# Exploring an antibody Fv against 4-hydroxy-4-methyl-2-oxoglutarate aldolase

The target is 4-hydroxy-4-methyl-2-oxoglutarate aldolase from a Gammaproteobacteria bacterium.

Target sequence: MIKRFSTPDISDKYSDSLAINIQFRSYGKKDYFCGQVKTVQCPNDNSKVKEILSQDGSGKVLLVDGNGSSKVALLGDMIAKQAIENSWEGVIINGCVRDVEILKDLPLGIFAIGSCPVRSKKENKGTLGQPVEIGSILVDEGFWVYADESGVLVSKTKLETS

Starting Fv, with heavy (HC) and light (LC) chains each numbered sequentially: VH: QVQLQQSGPELVRPGVSVKISCKGSGYTFTDFLIHWVKQSHAKSLEWIGVFMVEVDFANYNQKFKGRATMTVDKSSSTAYMELARLTSEDSAIYYCARGPKDKGKRFALDYWGQGTSVTVSS VL: DIVLTQSPASLAVSLGQRATISCRASESLLYDGKNRLNWFQQKPGQPPKLLISAASNLESGVPARFIGSGSGTDFSLNIHPVEEDDTAMYFCQQTYKKPLTFGGGTKLEIK

Here is the predicted structure of the unmutated complex.
């Protein structure tokens, strides 16, 4: 369990931290989480999200650029459970999720822009590990993210949160 | 003090099912993974699957999917594995094993049950 | 599935000498700076016992004469000096990808 932190306090202390200017909603049981960034870009196809969350994610947060689409869900209960099995700290999705009644009870950080009941395609589209632009901020693998109910901050280096 | 106590030996005919129990004690049962492993008389080890007790989630080796069913009774701290449509190839020792909760070690099988011998005879 | 190939299948070693057991993986087990390989010891009539995690990390209560090494696809377990209590089967296991898989085992005997 990570020590409680405050993104407003982090923002006040670290002027180089950048806020992702997207109004995320918290869908998982954990409403605060942080970790080192892994990235996926995927338009309406969650094949790469499933792939990366099936790997060990200890200390990691997956940042998914779904281009803000509300046409499909990029994560549901089964992929979220796989992320928990693989020790992911959380997932931040510029896109939608589904199975929200199940997700709310899962011990995982899940931020997304909304929910959509429609399943995404599995046509192996998207890319892993490349920089993603979310909220006009370019975020690369190895950066750190800090998320709570006030928002999401990004930093190139790990920050002291106590 | 951590202990995984398995049910006793089974002698069965081909085509039936067997259900093996694994009772955990000396630790918080819901905080750990439970794995099931087959060891044949050739001494080879095969991973059957893992059950994540906290979220009631099973992940099966595809080789056993559709024949193996892993379940848990949280109130009795007992895991079960049922294997259906048995053949002589299923004669083996079946183990339950605990996966620690520590990140990066969730698949290190740190405590094992004593094993349950299953013999399938015609 | 990731195949783990152990060699030799059996090994007889004099008391006090070195035993070397190798494990080769069909693909690299190095992920995020860690080698996802474990070593187990199984004495007759007992369940397997975890000796080494992450290729080289000695588990609590395991004697320092057990040394795991290697990276990527090639790993070894060295036991030096070999003691009578070391008579057992030894297995490697990968934890990188599901299904989790084990090597075929190496039987160690004391001459």
């Amino acid at each position: 369990m990570i020590k409680r932190f405050s993104t407003p306090d982090i923002s006040d202390k670290y002027s180089d931290s950048l806020a992702i200017n997207i109004q995320f909603r918290s869908y998982g049981k954990k409403d605060y989480f942080c970790g080192q960034v892994k990235t996926v870009q995927c338009p309406n196809d969650n094949s790469k999200v499933k792939e990366i969350l099936s790997q060990d994610g200890s200390g990691k947060v997956l940042l998914v650029d779904g281009n803000g689409s509300s046409k499909v869900a990029l994560l549901g209960d089964m992929i979220a459970k796989q992320a928990i099995e693989n020790s992911w700290e959380g997932v931040i999705i510029n896109g939608c999720v589904r199975d929200v009644e199940i997700l709310k009870d899962l011990p995982l950080g899940i931020f997304a822009i909304g929910s959509c009941p429609v399943r995404s395609k599995k046509e192996n589209k998207g890319t892993l590990g490349q920089p993603v632009e979310i909220g006009s901020i370019l975020v690369d693998e190895g950066f750190w993210v800090y998320a709570d109910e006030s928002g999401v901050l990004v930093s190139k280096t790990k920050l002291e949160t106590s | 003090q951590v202990q995984l106590q398995q049910s006793g030996p089974e002698l069965v005919r081909p085509g039936v099912s067997v259900k093996i129990s694994c009772k955990g004690s000396g630790y918080t049962f819901t905080d750990f993974l439970i794995h099931w492993v087959k060891q044949s008389h050739a001494k080879s080890l095969e991973w059957i699957g893992v059950f994540m007790v906290e979220v009631d989630f099973a992940n099966y080796n595809q080789k056993f999917k559709g024949r193996a069913t892993m379940t848990v009774d949280k109130s009795s701290s007992t895991a079960y594995m049922e294997l259906a449509r048995l053949t002589s190839e299923d004669s083996a020792i079946y183990y339950c094993a605990r996966g620690p909760k520590d990140k990066g070690k969730r698949f290190a099988l740190d405590y094992w049950g004593q094993g349950t011998s299953v013999t399938v005879s015609s | 599935d990731i195949v783990l190939t152990q060699s030799p299948a059996s090994l007889a070693v004099s008391l006090g000498q070195r035993a070397t057991i190798s494990c080769r993986a069909s693909e690299s087990l190095l992920y995020d700076g860690k080698n996802r390989l474990n070593w187990f010891q199984q004495k007759p009539g007992q369940p397997p016992k975890l000796l080494i995690s992450a290729a080289s990390n000695l588990e609590s209560g395991v004697p320092a004469r057990f040394i795991g090494s290697g990276s990527g696809t090639d790993f070894s377990l060295n036991i030096h000096p070999v003691e009578e209590d070391d008579t057992a089967m030894y297995f490697c296991q990968q934890t990188y990808k599901k299904p989790l898989t084990f090597g075929g085992g190496t039987k160690l005997e004391i001459k």

Every structure and binding effect described here is computed, not measured.

## Step 1: HC E54W and LC K98R

How does this pair affect the bound state?

Result: It is predicted to be greatly destabilised.

LC Arg98 keeps the lysine's salt bridge to target Glu85 and hydrogen bond to Asn86, and adds a hydrogen bond to the Ser54 backbone. HC Glu54 only grazes target Pro107, and the tryptophan only grazes Ile84. These contacts don't explain the drop, so neither substitution can be singled out. The starting design remains the baseline.

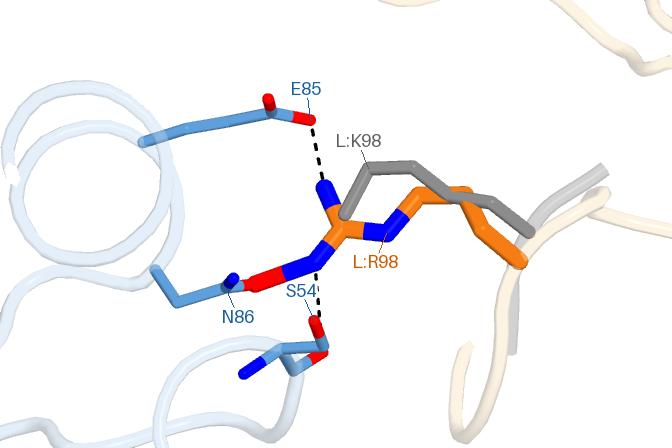
LC K98R near target Ser54, Glu85 and Asn86, with the old side chain in gray, the new in orange and target residues in blue. Each close-up shows one of several predicted models, with close polar atoms joined by dashes; a bond that most other predictions lack is treated as absent in the text.

## Step 2: HC F57L and LC R36V

Would these substitutions change how the Fv binds?

Result: Yes, it is predicted to bind far more weakly.

In the baseline, HC Phe57 lies against target Met78, Lys81 and Gln82, while LC Arg36 forms a salt bridge with Asp56. The variant cannot be placed reliably on the target. Leucine offers less surface than the ring and valine has no charge, so either change could contribute.

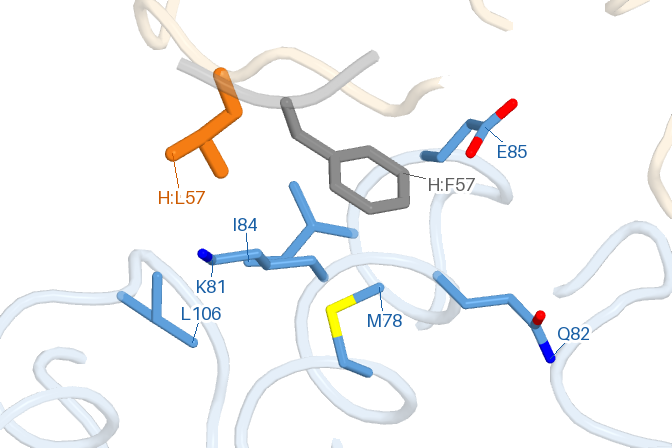
HC F57L near target Met78, Lys81 and Gln82.

## Step 3: HC F57R/R106H

Could this pair weaken the interaction?

Result: Yes, it likely weakens it a great deal.

Again, no dependable binding pose emerges. HC Arg106 only brushes target Glu85 and Ser87 in the baseline, whereas HC Phe57 has substantial contacts to lose. An arginine there may sit poorly beside greasy Met78 and positive Lys81, though the histidine's part cannot be separated out.

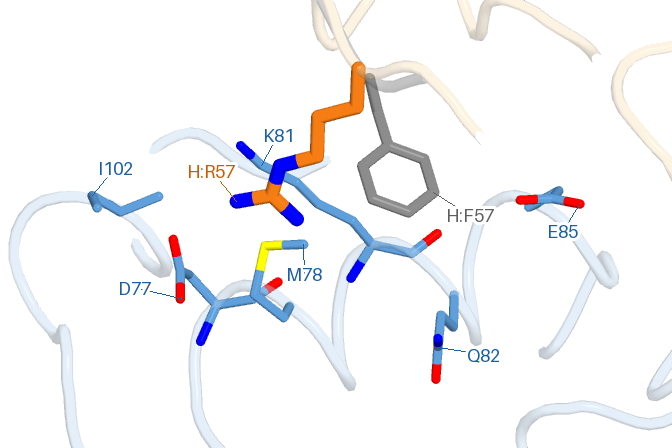
HC F57R, laid onto the earlier design's pose, near target Met78, Lys81, Gln82 and Glu85.

## Step 4: HC F57E

What does this substitution do to the bound state?

Result: The prediction is a severe destabilisation.

One change is enough to leave the pose uncertain. Glutamate might in principle pair with target Lys81, but it gives up the flat surface that covers Met78 and the lysine's hydrocarbon stem. This site appears to value that surface over a complementary charge.

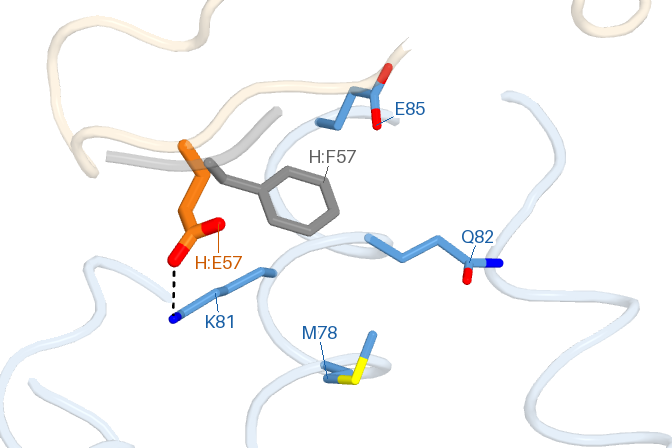
HC F57E near target Met78, Lys81, Gln82 and Glu85.

## Step 5: HC M52I/K103G

Would this variant bind any differently from the baseline?

Result: No, predicted binding is essentially the same.

HC Met52 touches target Ile84 and Glu85, while isoleucine keeps only Glu85. Glycine at HC 103 removes a salt bridge to target Glu89, and neighbouring HC Gly104 loses its backbone hydrogen bond to Ser58. HC Glu54 meanwhile settles against target Pro107. The lost contacts seem dispensable or compensated, and neither substitution is kept.

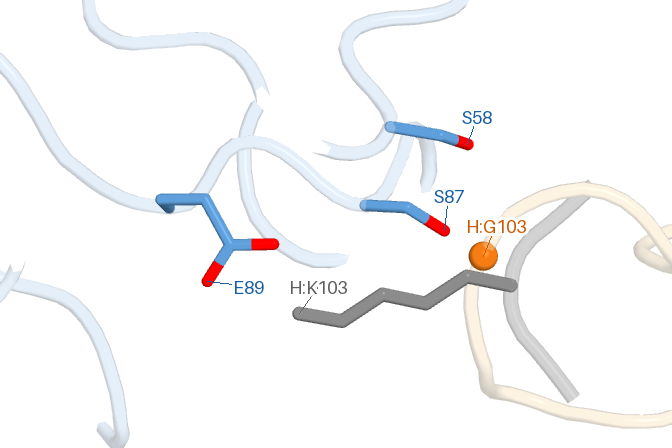
HC K103G near target Ser58, Ser87 and Glu89.

## Step 6: HC M52L

Could leucine here weaken the interaction?

Result: Unlikely; it is predicted to strengthen it.

Leucine meets the same helical target residues as methionine, Ile84 and Glu85, while LC Tyr31 slips off Asp56. The contacts alone don't account for the gain. Perhaps the less flexible leucine fills the space at a lower cost in lost motion. HC M52L joins the baseline.

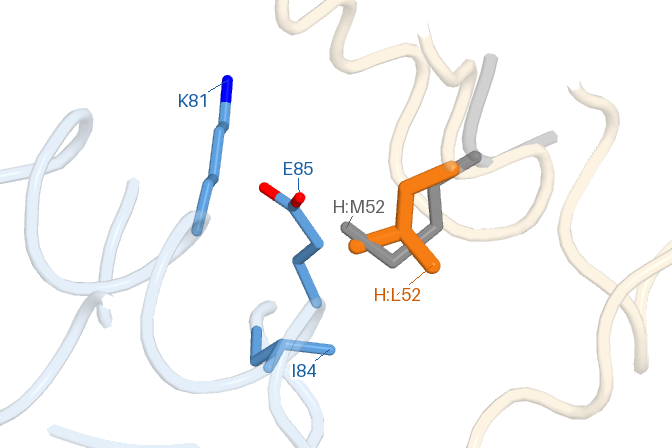
HC M52L near target Lys81, Ile84 and Glu85.

## Step 7: HC V55I and LC Y96N

How does the bound state respond to this pair?

Result: It is predicted to be stabilised.

HC Val55 already nestles against target Lys81, Leu106 and Pro107. Isoleucine, one carbon larger, also reaches Ile84, plausibly filling this nonpolar patch better. LC 96 only skims target Gln55 as either residue. Elsewhere, LC Asp32 gains a salt bridge to target Lys38, and LC Tyr31 loses its hydrogen bond to Gln55. The credit cannot be divided, and both substitutions are carried forward.

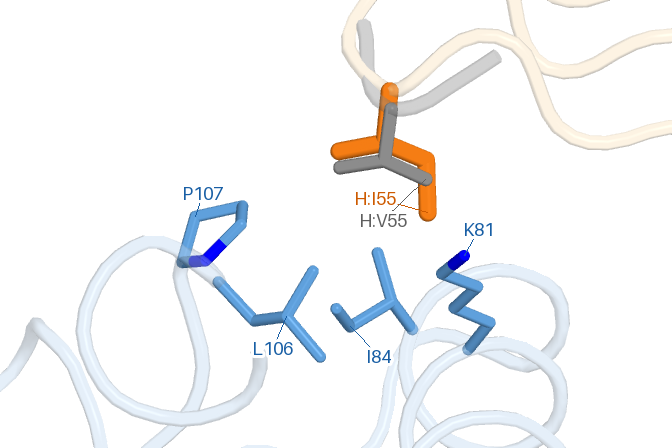
HC V55I near target Lys81, Ile84, Leu106 and Pro107.

## Step 8: HC I55N and LC Y31F

Would these substitutions alter binding?

Result: Yes, it is expected to be much weaker.

The variant has no trustworthy pose. Asparagine puts a polar amide where HC Ile55 meets largely nonpolar target surface. Phenylalanine retains the ring that LC Tyr31 rests against target Gln55, removing only the hydroxyl. Chemistry makes the asparagine the likelier culprit, but the pair does not prove it.

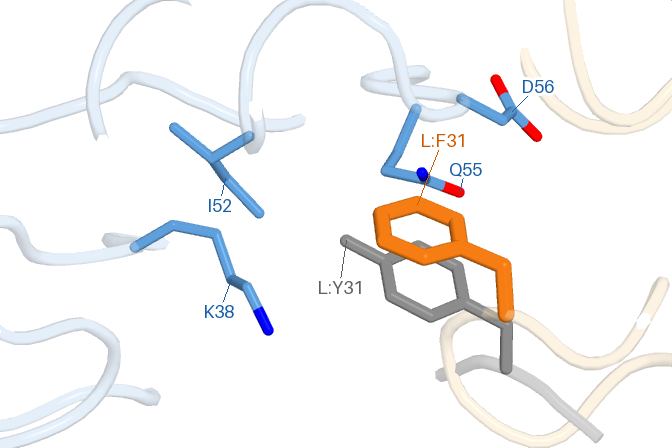
LC Y31F near target Lys38, Ile52, Gln55 and Asp56.

## Step 9: HC L33Y and LC R36Y

Could these tyrosines weaken the interaction?

Result: Unlikely; the modelled interaction is stronger.

HC Leu33 hardly reaches target Glu85, but tyrosine leans on it and hydrogen bonds to the Ile84 backbone. LC Tyr36 stays against target Asp56, replacing the salt bridge with a hydrogen bond. Both rings thus combine surface contact with a polar link.

Nearby, HC Val50 meets target Glu85, the HC Lys101 backbone bonds to Ser87, and HC Arg106 trades its hydrogen bond to Ser87 for one to the Ser54 backbone. HC Phe57 lets go of target Gln82. The gain belongs to the pair, and both enter the baseline.

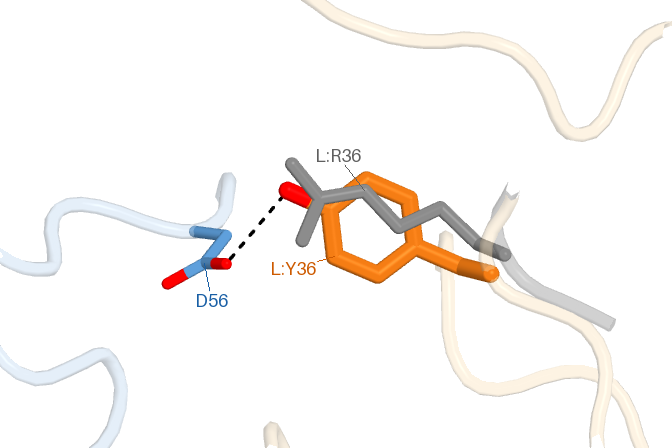
LC R36Y beside target Asp56.

## Step 10: HC L52W

What is the impact of tryptophan on the bound state?

Result: It is strongly destabilised in the prediction.

Tryptophan keeps leucine's contact with target Ile84 but exchanges Glu85 for Pro107. HC Tyr33 and Val50 also lose Glu85, and the tyrosine's bond to the Ile84 backbone breaks. HC Lys103 regains its salt bridge to target Glu89, to little avail. The bulky ring probably pushes its neighbours off the helix.

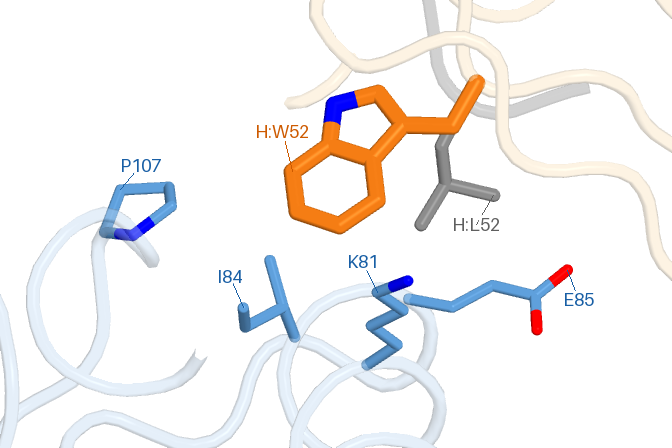
HC L52W near target Lys81, Ile84, Glu85 and Pro107.

## Step 11: HC Y33F/E54D

Would this pair shift binding away from the baseline?

Result: No, the computed binding is about the same.

HC Phe33 still covers target Glu85 but cannot hydrogen bond to the Ile84 backbone. The shorter HC Asp54 retains only a faint contact with target Pro107. This suggests that the ring at HC 33 matters more than its hydroxyl. The baseline is unchanged.

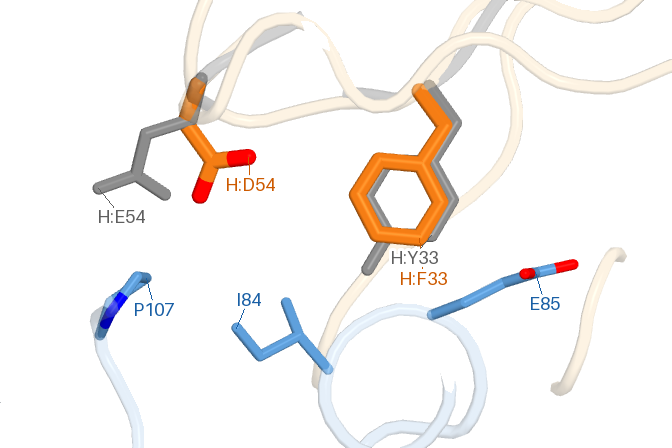
HC Y33F/E54D near target Ile84, Glu85 and Pro107.

## Step 12: LC Y31R/N96L

Could these substitutions weaken the interaction?

Result: Yes, they likely weaken it.

LC Arg31 touches target Gln55 as the tyrosine does, while LC Leu96 loses asparagine's marginal contact with it. HC Arg106 also drops its bond to the target's Ser54 backbone. A flexible, positive side chain may be a poor stand-in for a ring near target Lys38, although the leucine could share responsibility.

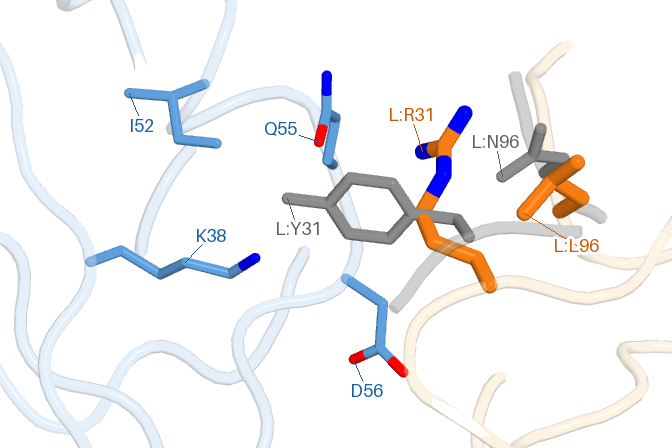
LC Y31R/N96L near target Lys38, Ile52, Gln55 and Asp56.

## Step 13: HC L52V/F57Y

How does this pair influence the bound state?

Result: Its predicted stability is essentially unaltered.

The smaller HC Val52 keeps target Glu85 but loses Ile84. HC Tyr57 holds Lys81 and swaps Met78 for Glu85, and HC Tyr33 gains a hydrogen bond to the Glu85 backbone. Keeping an aliphatic residue at HC 52 and a ring at HC 57 seems to allow some rearrangement. Neither substitution is adopted.

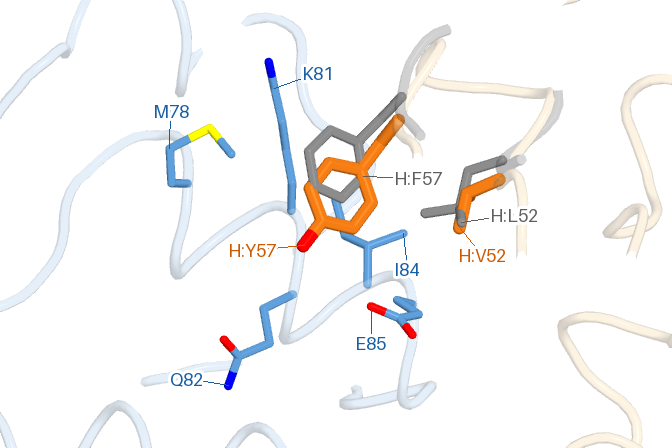
HC L52V/F57Y near target Met78, Lys81, Ile84 and Glu85.

## Step 14: HC D102E and LC Y31N

Would this variant bind differently?

Result: Yes, far more weakly, according to the prediction.

HC Asp102 has only a glancing contact with target Ser87, and glutamate makes no lasting one. LC Asn31 gives up the tyrosine's hold on target Gln55 and merely brushes Asp56. Also lost are the links from LC Asp32 to target Lys38, HC Arg106 to Ser54 and HC Val50 to Glu85. The missing ring may unsettle the wider interface, but its effect is not isolated.

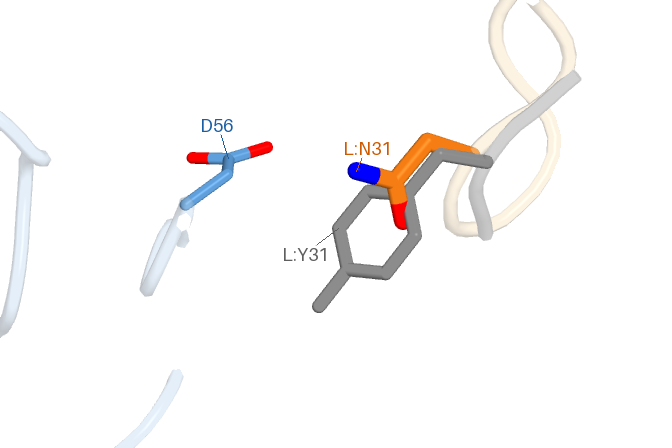
LC Y31N near target Asp56, with the old binder laid onto the new pose.

## Step 15: HC F57Q/K101Y

Could this pair weaken the interaction?

Result: Yes, a large weakening is expected.

HC Gln57 touches and hydrogen bonds to target Lys81 but abandons Met78. HC Tyr101 loses the backbone hydrogen bond that lysine makes to target Ser87. HC Tyr33 gains a bond to the Glu85 backbone, yet HC Val50 loses Glu85, HC Leu52 loses Ile84 and LC Lys98 loses Asn86. New hydrogen bonds apparently cannot offset these losses, whichever substitution causes them.

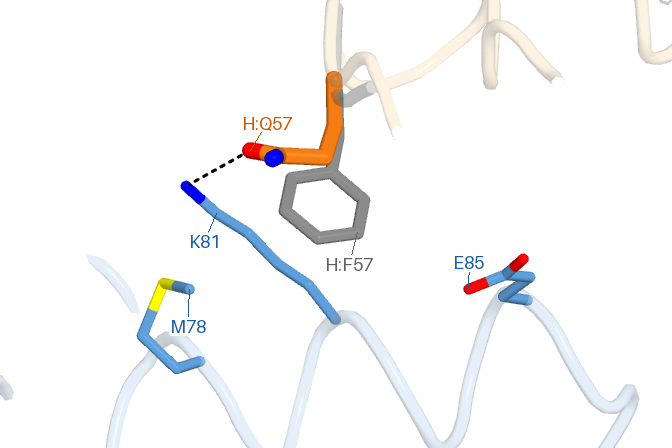
HC F57Q near target Met78, Lys81 and Glu85.

## Step 16: HC I55A

What happens to the bound state with alanine here?

Result: It is predicted to be heavily destabilised.

Alanine keeps target Pro107 but cannot reach Lys81, Ile84 or Leu106. HC Phe57 shifts from target Met78 to Ile84, and HC Tyr33 and Val50 no longer press against Glu85. This lone substitution suggests that bulk at HC 55 both fills the patch and holds its neighbours in place.

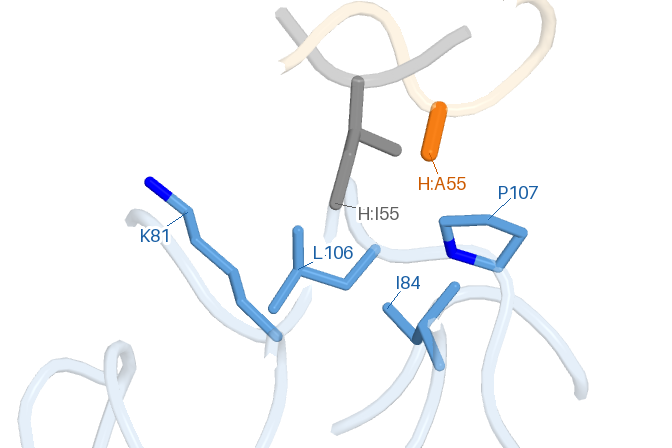
HC I55A near target Lys81, Ile84, Leu106 and Pro107.

## Step 17: HC L52G/F57L

Would these substitutions make any difference to binding?

Result: Yes, predicted binding is weaker.

HC Gly52 loses target Ile84 and Glu85, and HC Leu57 keeps Lys81 but not Met78. HC Val50 and Asn59 ease off Glu85, and HC Lys101 loses its bond to Ser87. The backbones of HC Ile55 and Lys103 gain hydrogen bonds to target Lys81 and Ser58 respectively, but that lysine also comes close to the like-charged target Lys30. Reduced cover of the helix is a plausible cause.

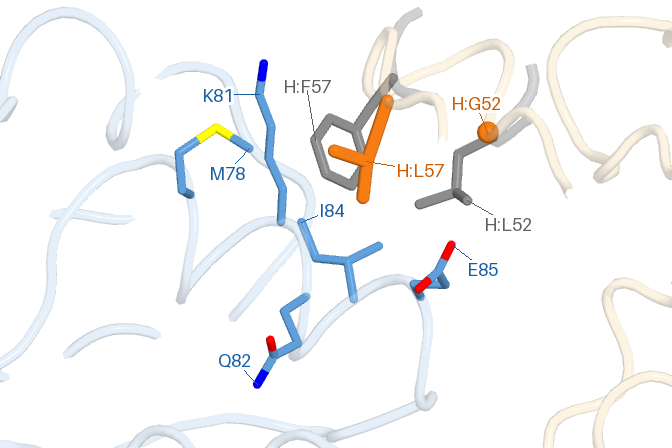
HC L52G/F57L near target Met78, Lys81, Ile84 and Glu85.

## The final design

The best design is the baseline from step 9, carrying HC L33Y/M52L/V55I and LC R36Y/Y96N. It is predicted to bind far better than the start, with a confidently modelled interface.

Final sequence: VH: QVQLQQSGPELVRPGVSVKISCKGSGYTFTDFYIHWVKQSHAKSLEWIGVFLVEIDFANYNQKFKGRATMTVDKSSSTAYMELARLTSEDSAIYYCARGPKDKGKRFALDYWGQGTSVTVSS VL: DIVLTQSPASLAVSLGQRATISCRASESLLYDGKNYLNWFQQKPGQPPKLLISAASNLESGVPARFIGSGSGTDFSLNIHPVEEDDTAMYFCQQTNKKPLTFGGGTKLEIK

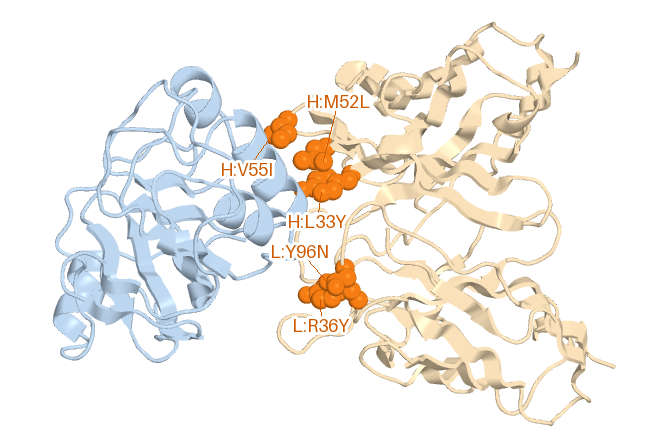
The whole final complex, with the target in pale blue, the binder in pale orange and side chains that differ from the start as orange spheres.

## What this target wants from a binder

The predictions favor close, mostly nonpolar cover of the target's helical Met78, Lys81, Ile84 and Glu85 and the adjoining Leu106 and Pro107. That means a medium aliphatic residue at HC 52, preferably leucine, a bulky aliphatic such as isoleucine at HC 55, and phenylalanine or tyrosine at HC 33 and HC 57.

Polar partners surround this core. HC Asn59 and LC Lys98 engage target Glu85, LC Asp32 pairs with Lys38 and Lys60, and HC Arg106 reaches Ser54, Asp56 and Asn86. Tyrosines at LC 31 and LC 36 suit the target's Gln55 and Asp56 loop, though that evidence comes from paired substitutions.

The clearest things to avoid are tryptophan at HC 52, alanine at HC 55 and glutamate at HC 57. Paired changes also caution against other non-aromatic residues at HC 57 or LC 31, asparagine at HC 55 and glycine at HC 52. Throughout, the predictions favor keeping the helix snugly covered over gaining an extra hydrogen bond or salt bridge.